Shaping a minibinder for a DUF3231 protein

Our target is a DUF3231 domain-containing protein from Lysinibacillus. The site is a mostly helical surface, where leucine, methionine and alanine side chains lie among polar and charged ones.

Here is the target sequence: MLKENLASLPFQEIFKLWSQLSVNHGYIASSHAFFQHTRDKNLKMVILEFIQCLKEDNKQLTLLLQDSGVLAPTASLTASKIKLTDIRGKTIIHDSDISAILSMNIAASVIAVSQALEMATKKKHLTKYCELHMRYALLGAKLIELSQKKGWLLAPTQ

And here is the starting binder, 77 residues long: MSFEEKLEEIAKLEPGMGDPKVLKKVEKALKELVKDEPDLKEYFKAFEKEAKKEGSLEVALASMITNLRIVVAKANR

Predicted starting complex, target first:
Amino acid sequence: MLKENLASLPFQEIFKLWSQLSVNHGYIASSHAFFQHTRDKNLKMVILEFIQCLKEDNKQLTLLLQDSGVLAPTASLTASKIKLTDIRGKTIIHDSDISAILSMNIAASVIAVSQALEMATKKKHLTKYCELHMRYALLGAKLIELSQKKGWLLAPTQ
Amino acid sequence: MSFEEKLEEIAKLEPGMGDPKVLKKVEKALKELVKDEPDLKEYFKAFEKEAKKEGSLEVALASMITNLRIVVAKANR
């Protein structure tokens, strides 16, 4: 027999992993905008941690796709920037809005990492996705605690 | 008891981890569960260090239970 093709991940799983890279780049872009906008130092630190997690997440997604024989998207596919500053000083986006959006994005990242963990086949990927799950979960808890202390989760009316 | 059976007994304790006594019981049980699995042992060690630094041990143990249940479910398929 001549050469056989080895089976790879199903197309739907490859597409999901590939799409998550784009989602994470969107989160990075929006998080940079949130970082520039907020004046709260503690919220800035949460945002920086999220960006760090998202970058590590994309590194692992790229490696997982490569193990499946798929080339990851290039920087040109991920070079979107989000601008909040066209109405600088007149923006109605508050730290409570940023906190709500970040909370949803972090929760979505926890779910996405759980799905990637289910797809991973090598022990090295399993360990890294377990670490990412924990980092996202701890960051989400930190943001909730910060938001409660700042009154961000209790609604815009006091 | 198998690894899976031990894990499910630990997971039954998860809702009660607000009690420090239950939290400590879960921590010990997970440490014992992964002691003979080098990759999981390293994960638990790093996880515990980070959670204690942030004061979020309950969240970290819940995350570990979730991750281990996924790993076990994959192994059984």

Every structure and binding effect that follows is computed, and only experiments could confirm them. Each variant is made from, and compared with, the best design so far, which we call the working design.

We begin with E54L/S63A, in the binder's third and fourth helices. The starting design cannot be placed reliably on the target, so neither residue has contacts we can trust. This variant is expected to be a weaker binder. Its placement is also uncertain, and we cannot separate the two replacements.

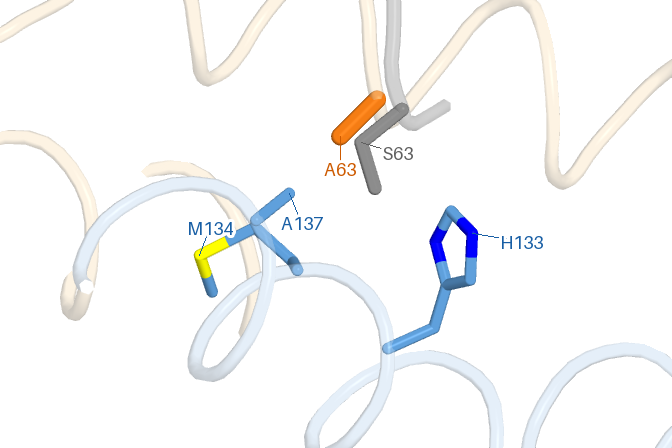
S63A near target H133, M134 and A137, with the old side chain gray, the new one orange and target residues blue. The close-ups each come from a single predicted structure, whose polar contacts are dashed; the text follows the consensus of the predictions, so the two can differ.

I70R puts a long, positive side chain in helix 4, in place of an isoleucine whose partners are undefined. Weaker binding is predicted. With neither version convincingly docked, the structures offer no reason.

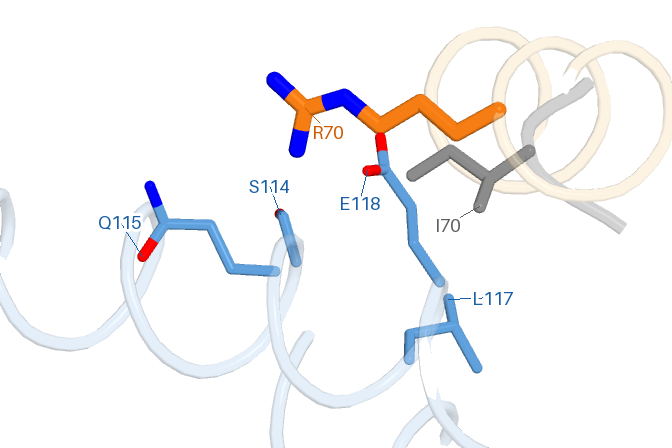
I70R with target S114, Q115, L117 and E118.

At the same position, I70L keeps the hydrocarbon and moves its branch point. We again expect a weaker binder, and again have no dependable contacts to explain it.

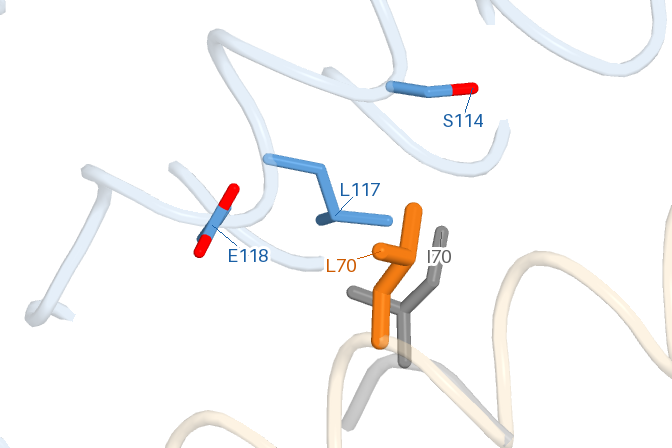
I70L with target S114, L117 and E118.

R77E reverses the side-chain charge at the binder's tail, where contacts are likewise unknown. Predicted binding weakens, and the complex remains unresolved. The start is still our working design.

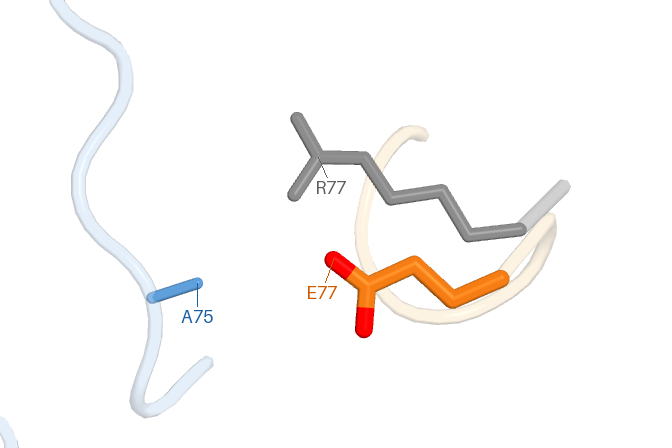
R77E near target A75, with the old binder laid onto the new pose.

A51G removes a methyl group from helix 3, at an alanine with no established partner. This variant is expected to be a stronger binder and becomes the working design. The binder now has a credible position, with G51 just grazing target L138. Perhaps the smaller residue lets the helix settle closer, outweighing glycine's usual cost to helix stability.

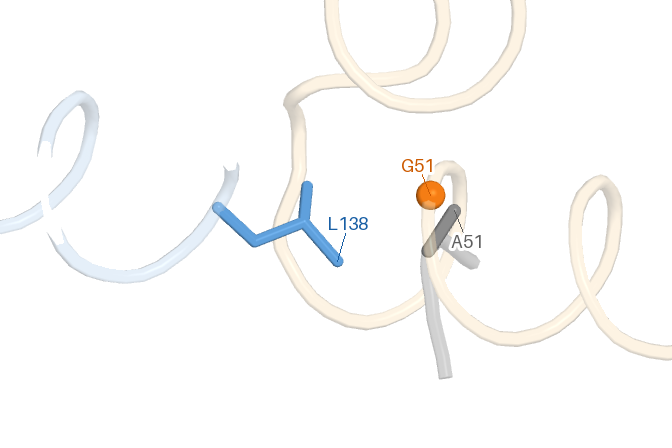
A51G beside target L138.

On this background we return to I70L, and can now see the isoleucine resting against target S114, L117 and E118. The prediction is a much weaker binder, with no reliable placement. Since leucine is equally large and similarly hydrophobic, shape seems to matter here.

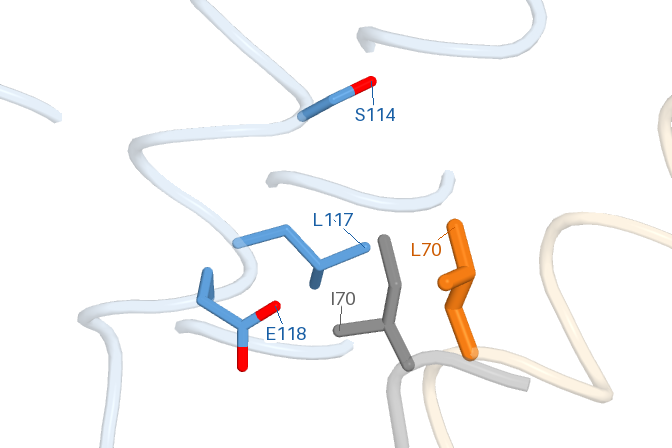
I70L beside target S114, L117 and E118.

Next door, V71L lengthens a helix 4 residue that makes no lasting contact with the target. We expect a much stronger binder, and the replacement is carried forward. L71 lies against target L126, so the extra carbon probably lets it reach and bury a hydrophobic surface that valine could not.

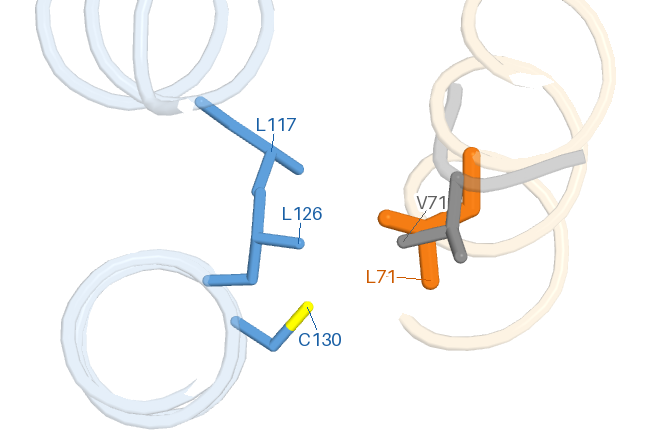
V71L with target L117, L126 and C130.

S56N changes a loop residue between helices 3 and 4 that brushes target L138 and A141. Predicted binding strengthens, and N56 joins the working design. It makes the same faint contacts, which leave the gain unexplained, although asparagine may suit the turn better.

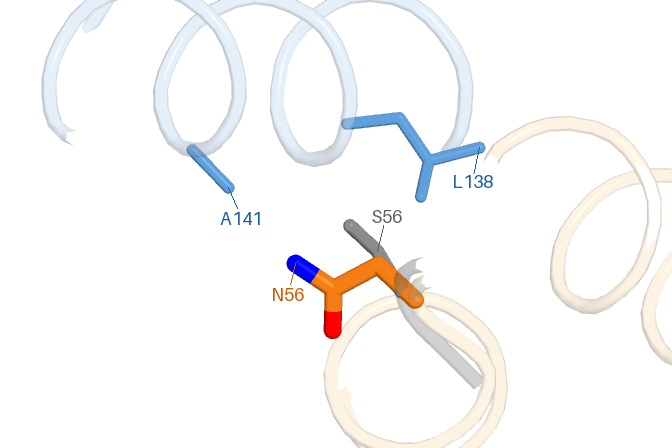
S56N near target L138 and A141.

Now consider D39Q/T66K. In helix 3, D39 forms a salt bridge with target K123, while T66 in helix 4 leans on target H133. The pair is expected to make a much weaker binder, and the docking becomes uncertain. Glutamine gives up the charge pairing and lysine may crowd the histidine, but either or both could be responsible.

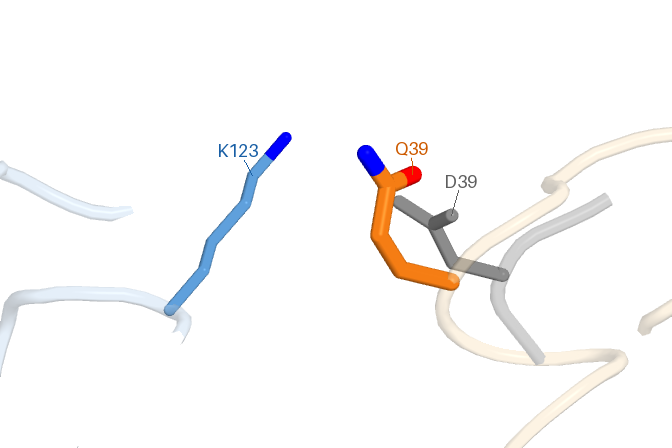
D39Q beside target K123.

E54D shortens a helix 3 glutamate that lies along target L138 and forms a salt bridge with target K142. Binding is predicted to fall sharply. D54 holds no consistent contact, which suggests that the negative charge helps only on a side chain long enough to deliver it.

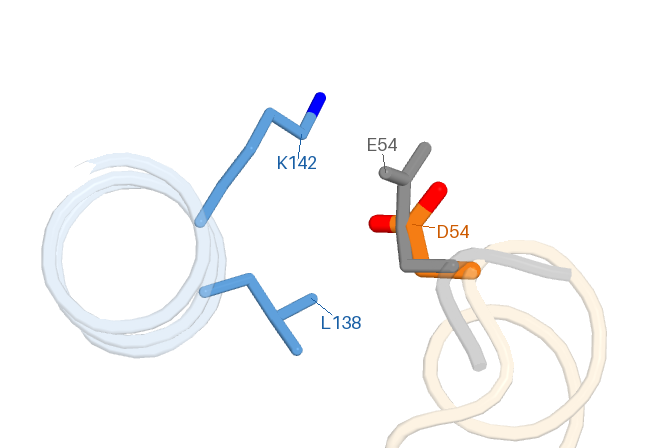
E54D with target L138 and K142.

N67M replaces a helix 4 asparagine that sits against target L117, C130 and H133 and hydrogen-bonds to the C130 backbone. A much weaker binder is expected. Methionine keeps those neighbours but loses the hydrogen bond. Elsewhere, binder A60 loses contact with target M134, binder S63 loses its bond to that residue's backbone, and binder L71 parts from target L2. The amide may therefore help align the whole helix.

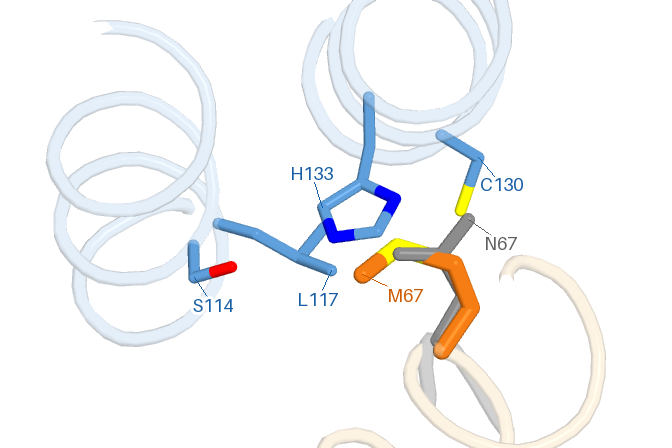
N67M among target S114, L117, C130 and H133.

K74S trims a lysine near the end of helix 4, which touches target E118 and hydrogen-bonds to the backbone of target E118 and A120. This variant is expected to bind far more weakly. Serine only skims E118, apparently too short to reach the backbone oxygens. Binder L71 also trades its contact with target L2 for one with L117.

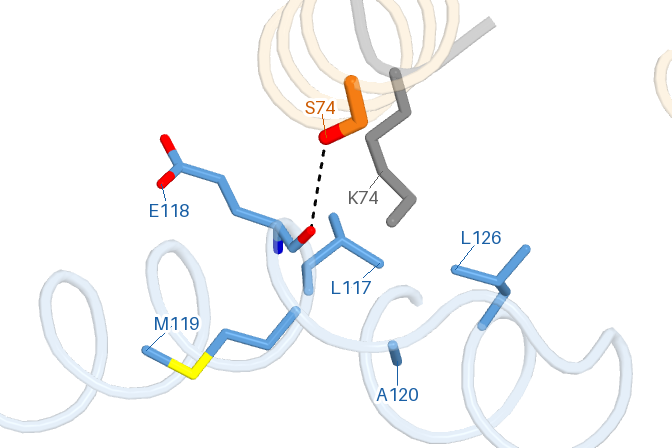
K74S with target L117, E118, M119, A120 and L126.

Early in helix 4, V59I enlarges a valine nestled against target A137 and L138. The result is a weaker predicted binder. Isoleucine meets the same residues, but the distant contact between binder L71 and target L2 disappears, so the added bulk may nudge the helix.

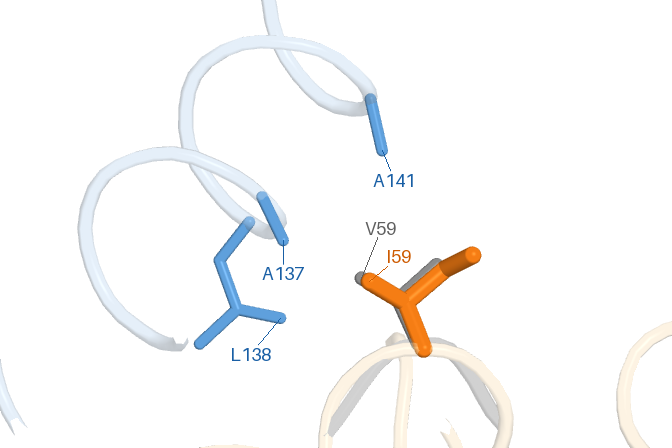
V59I near target A137, L138 and A141.

V59Y puts an aromatic ring in that same spot against target A137 and L138. Here we expect much weaker binding, and no trustworthy complex emerges. Together, the two replacements suggest that there is little room beyond a valine.

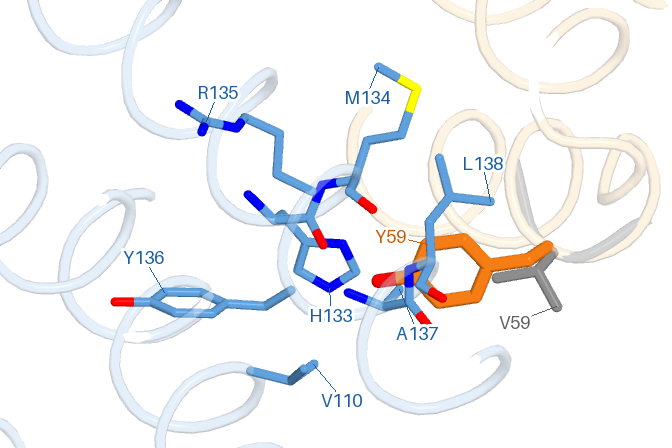
V59Y laid onto the earlier design's pose, with target V110 and H133 through L138.

E50D shortens a helix 3 glutamate that rests on target M134. The variant is expected to be a weaker binder. Aspartate still touches the methionine, so the contacts give no clear reason, though its lower preference for helices could contribute.

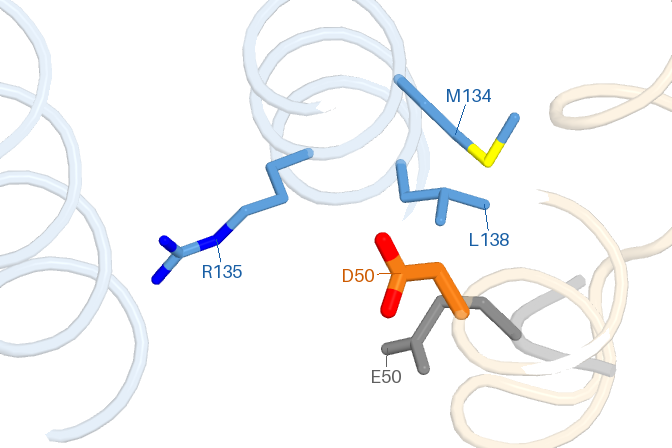
E50D with target M134, R135 and L138.

K74R keeps the positive charge on the residue that bonds to the backbone of target E118 and A120. Modelled binding is weaker. Arginine retains those bonds and even adds contact with target M119, so a lost partner is not the explanation. Its broader tip may simply fit less comfortably.

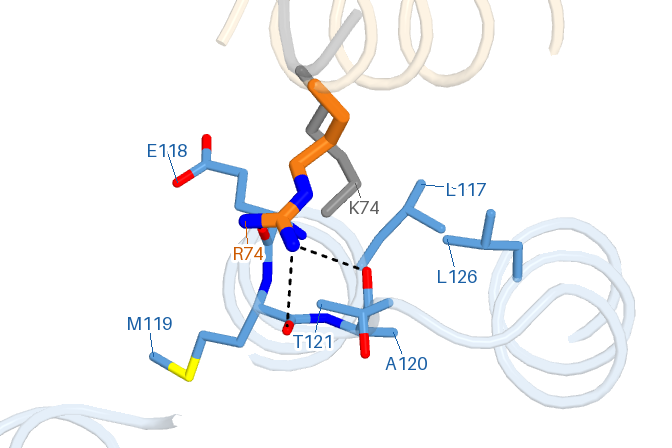
K74R with target L117 through T121, and L126.

E37D/Y43L changes a loop glutamate that touches target M1 and a helix 3 tyrosine that scarcely meets target C130. This combination is expected to be a stronger binder, and both replacements are kept. L43 now sits against C130, while D37 has no stable partner and binder N67 loses contact with target L117. A better hydrophobic fit by leucine is plausible, but neither replacement is tested alone.

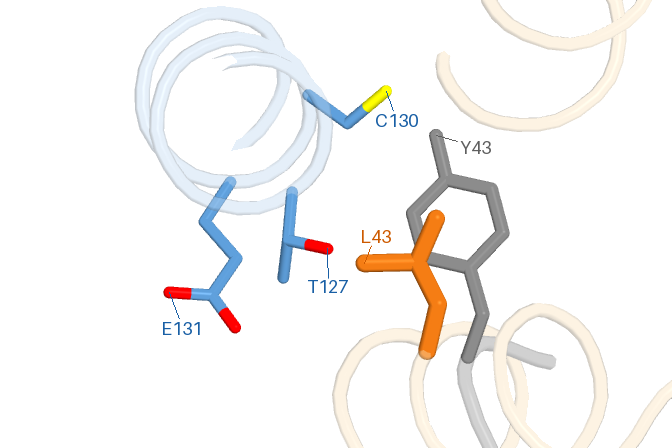
Y43L with target T127, C130 and E131.

A75V enlarges a helix 4 alanine that has no persistent target contact. Expected binding is essentially unchanged, and the working design keeps alanine. Valine finds no regular partner either, which probably explains the indifference.

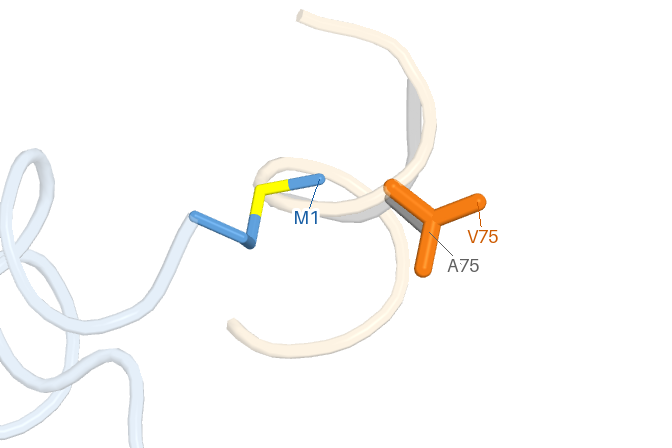
A75V with target M1.

The best design overall carries E37D/Y43L/A51G/S56N/V71L. It is expected to be a much stronger binder than the start, and its interface is predicted with confidence.

Its sequence is: MSFEEKLEEIAKLEPGMGDPKVLKKVEKALKELVKDDPDLKELFKAFEKEGKKEGNLEVALASMITNLRILVAKANR

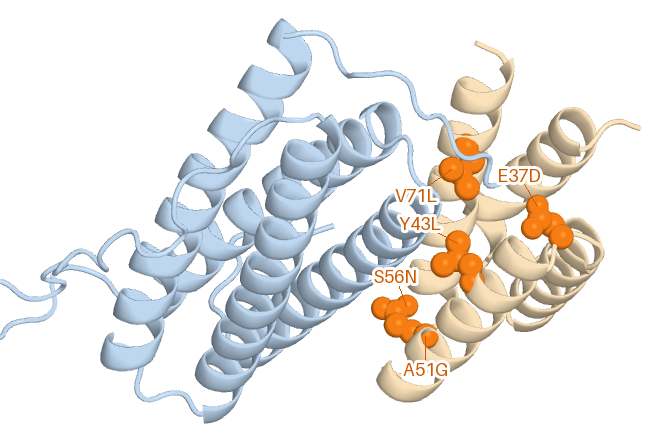
The whole final complex, with the target pale blue, the binder pale orange and side chains that differ from the start as orange spheres.

So what does this target want? The predictions favor two binder helices presenting closely fitted hydrophobic side chains. From helix 3, L43 and F47 cover target C130, and F47 and E50 meet target M134. From helix 4, V59 fits against target A137 and L138, A60 against M134, I70 against S114, L117 and E118, and L71 against L126. Glycine at binder position 51 and asparagine at 56 are favored too, despite their minimal contact.

The predictions also favor polar groups with enough reach. Binder D39 and E54 pair with target K123 and K142 at opposite ends of the site, and binder S63 and T66 engage target H133. Binder S63, N67 and K74 all hydrogen-bond to the target's backbone.

For predicted binding, avoid shortening binder residues 50, 54 or 74, enlarging V59, or exchanging the amide at 67 for a hydrophobic group. Be wary even of conservative replacements such as I70L and K74R, because this surface appears to select for length and shape as well as chemical class.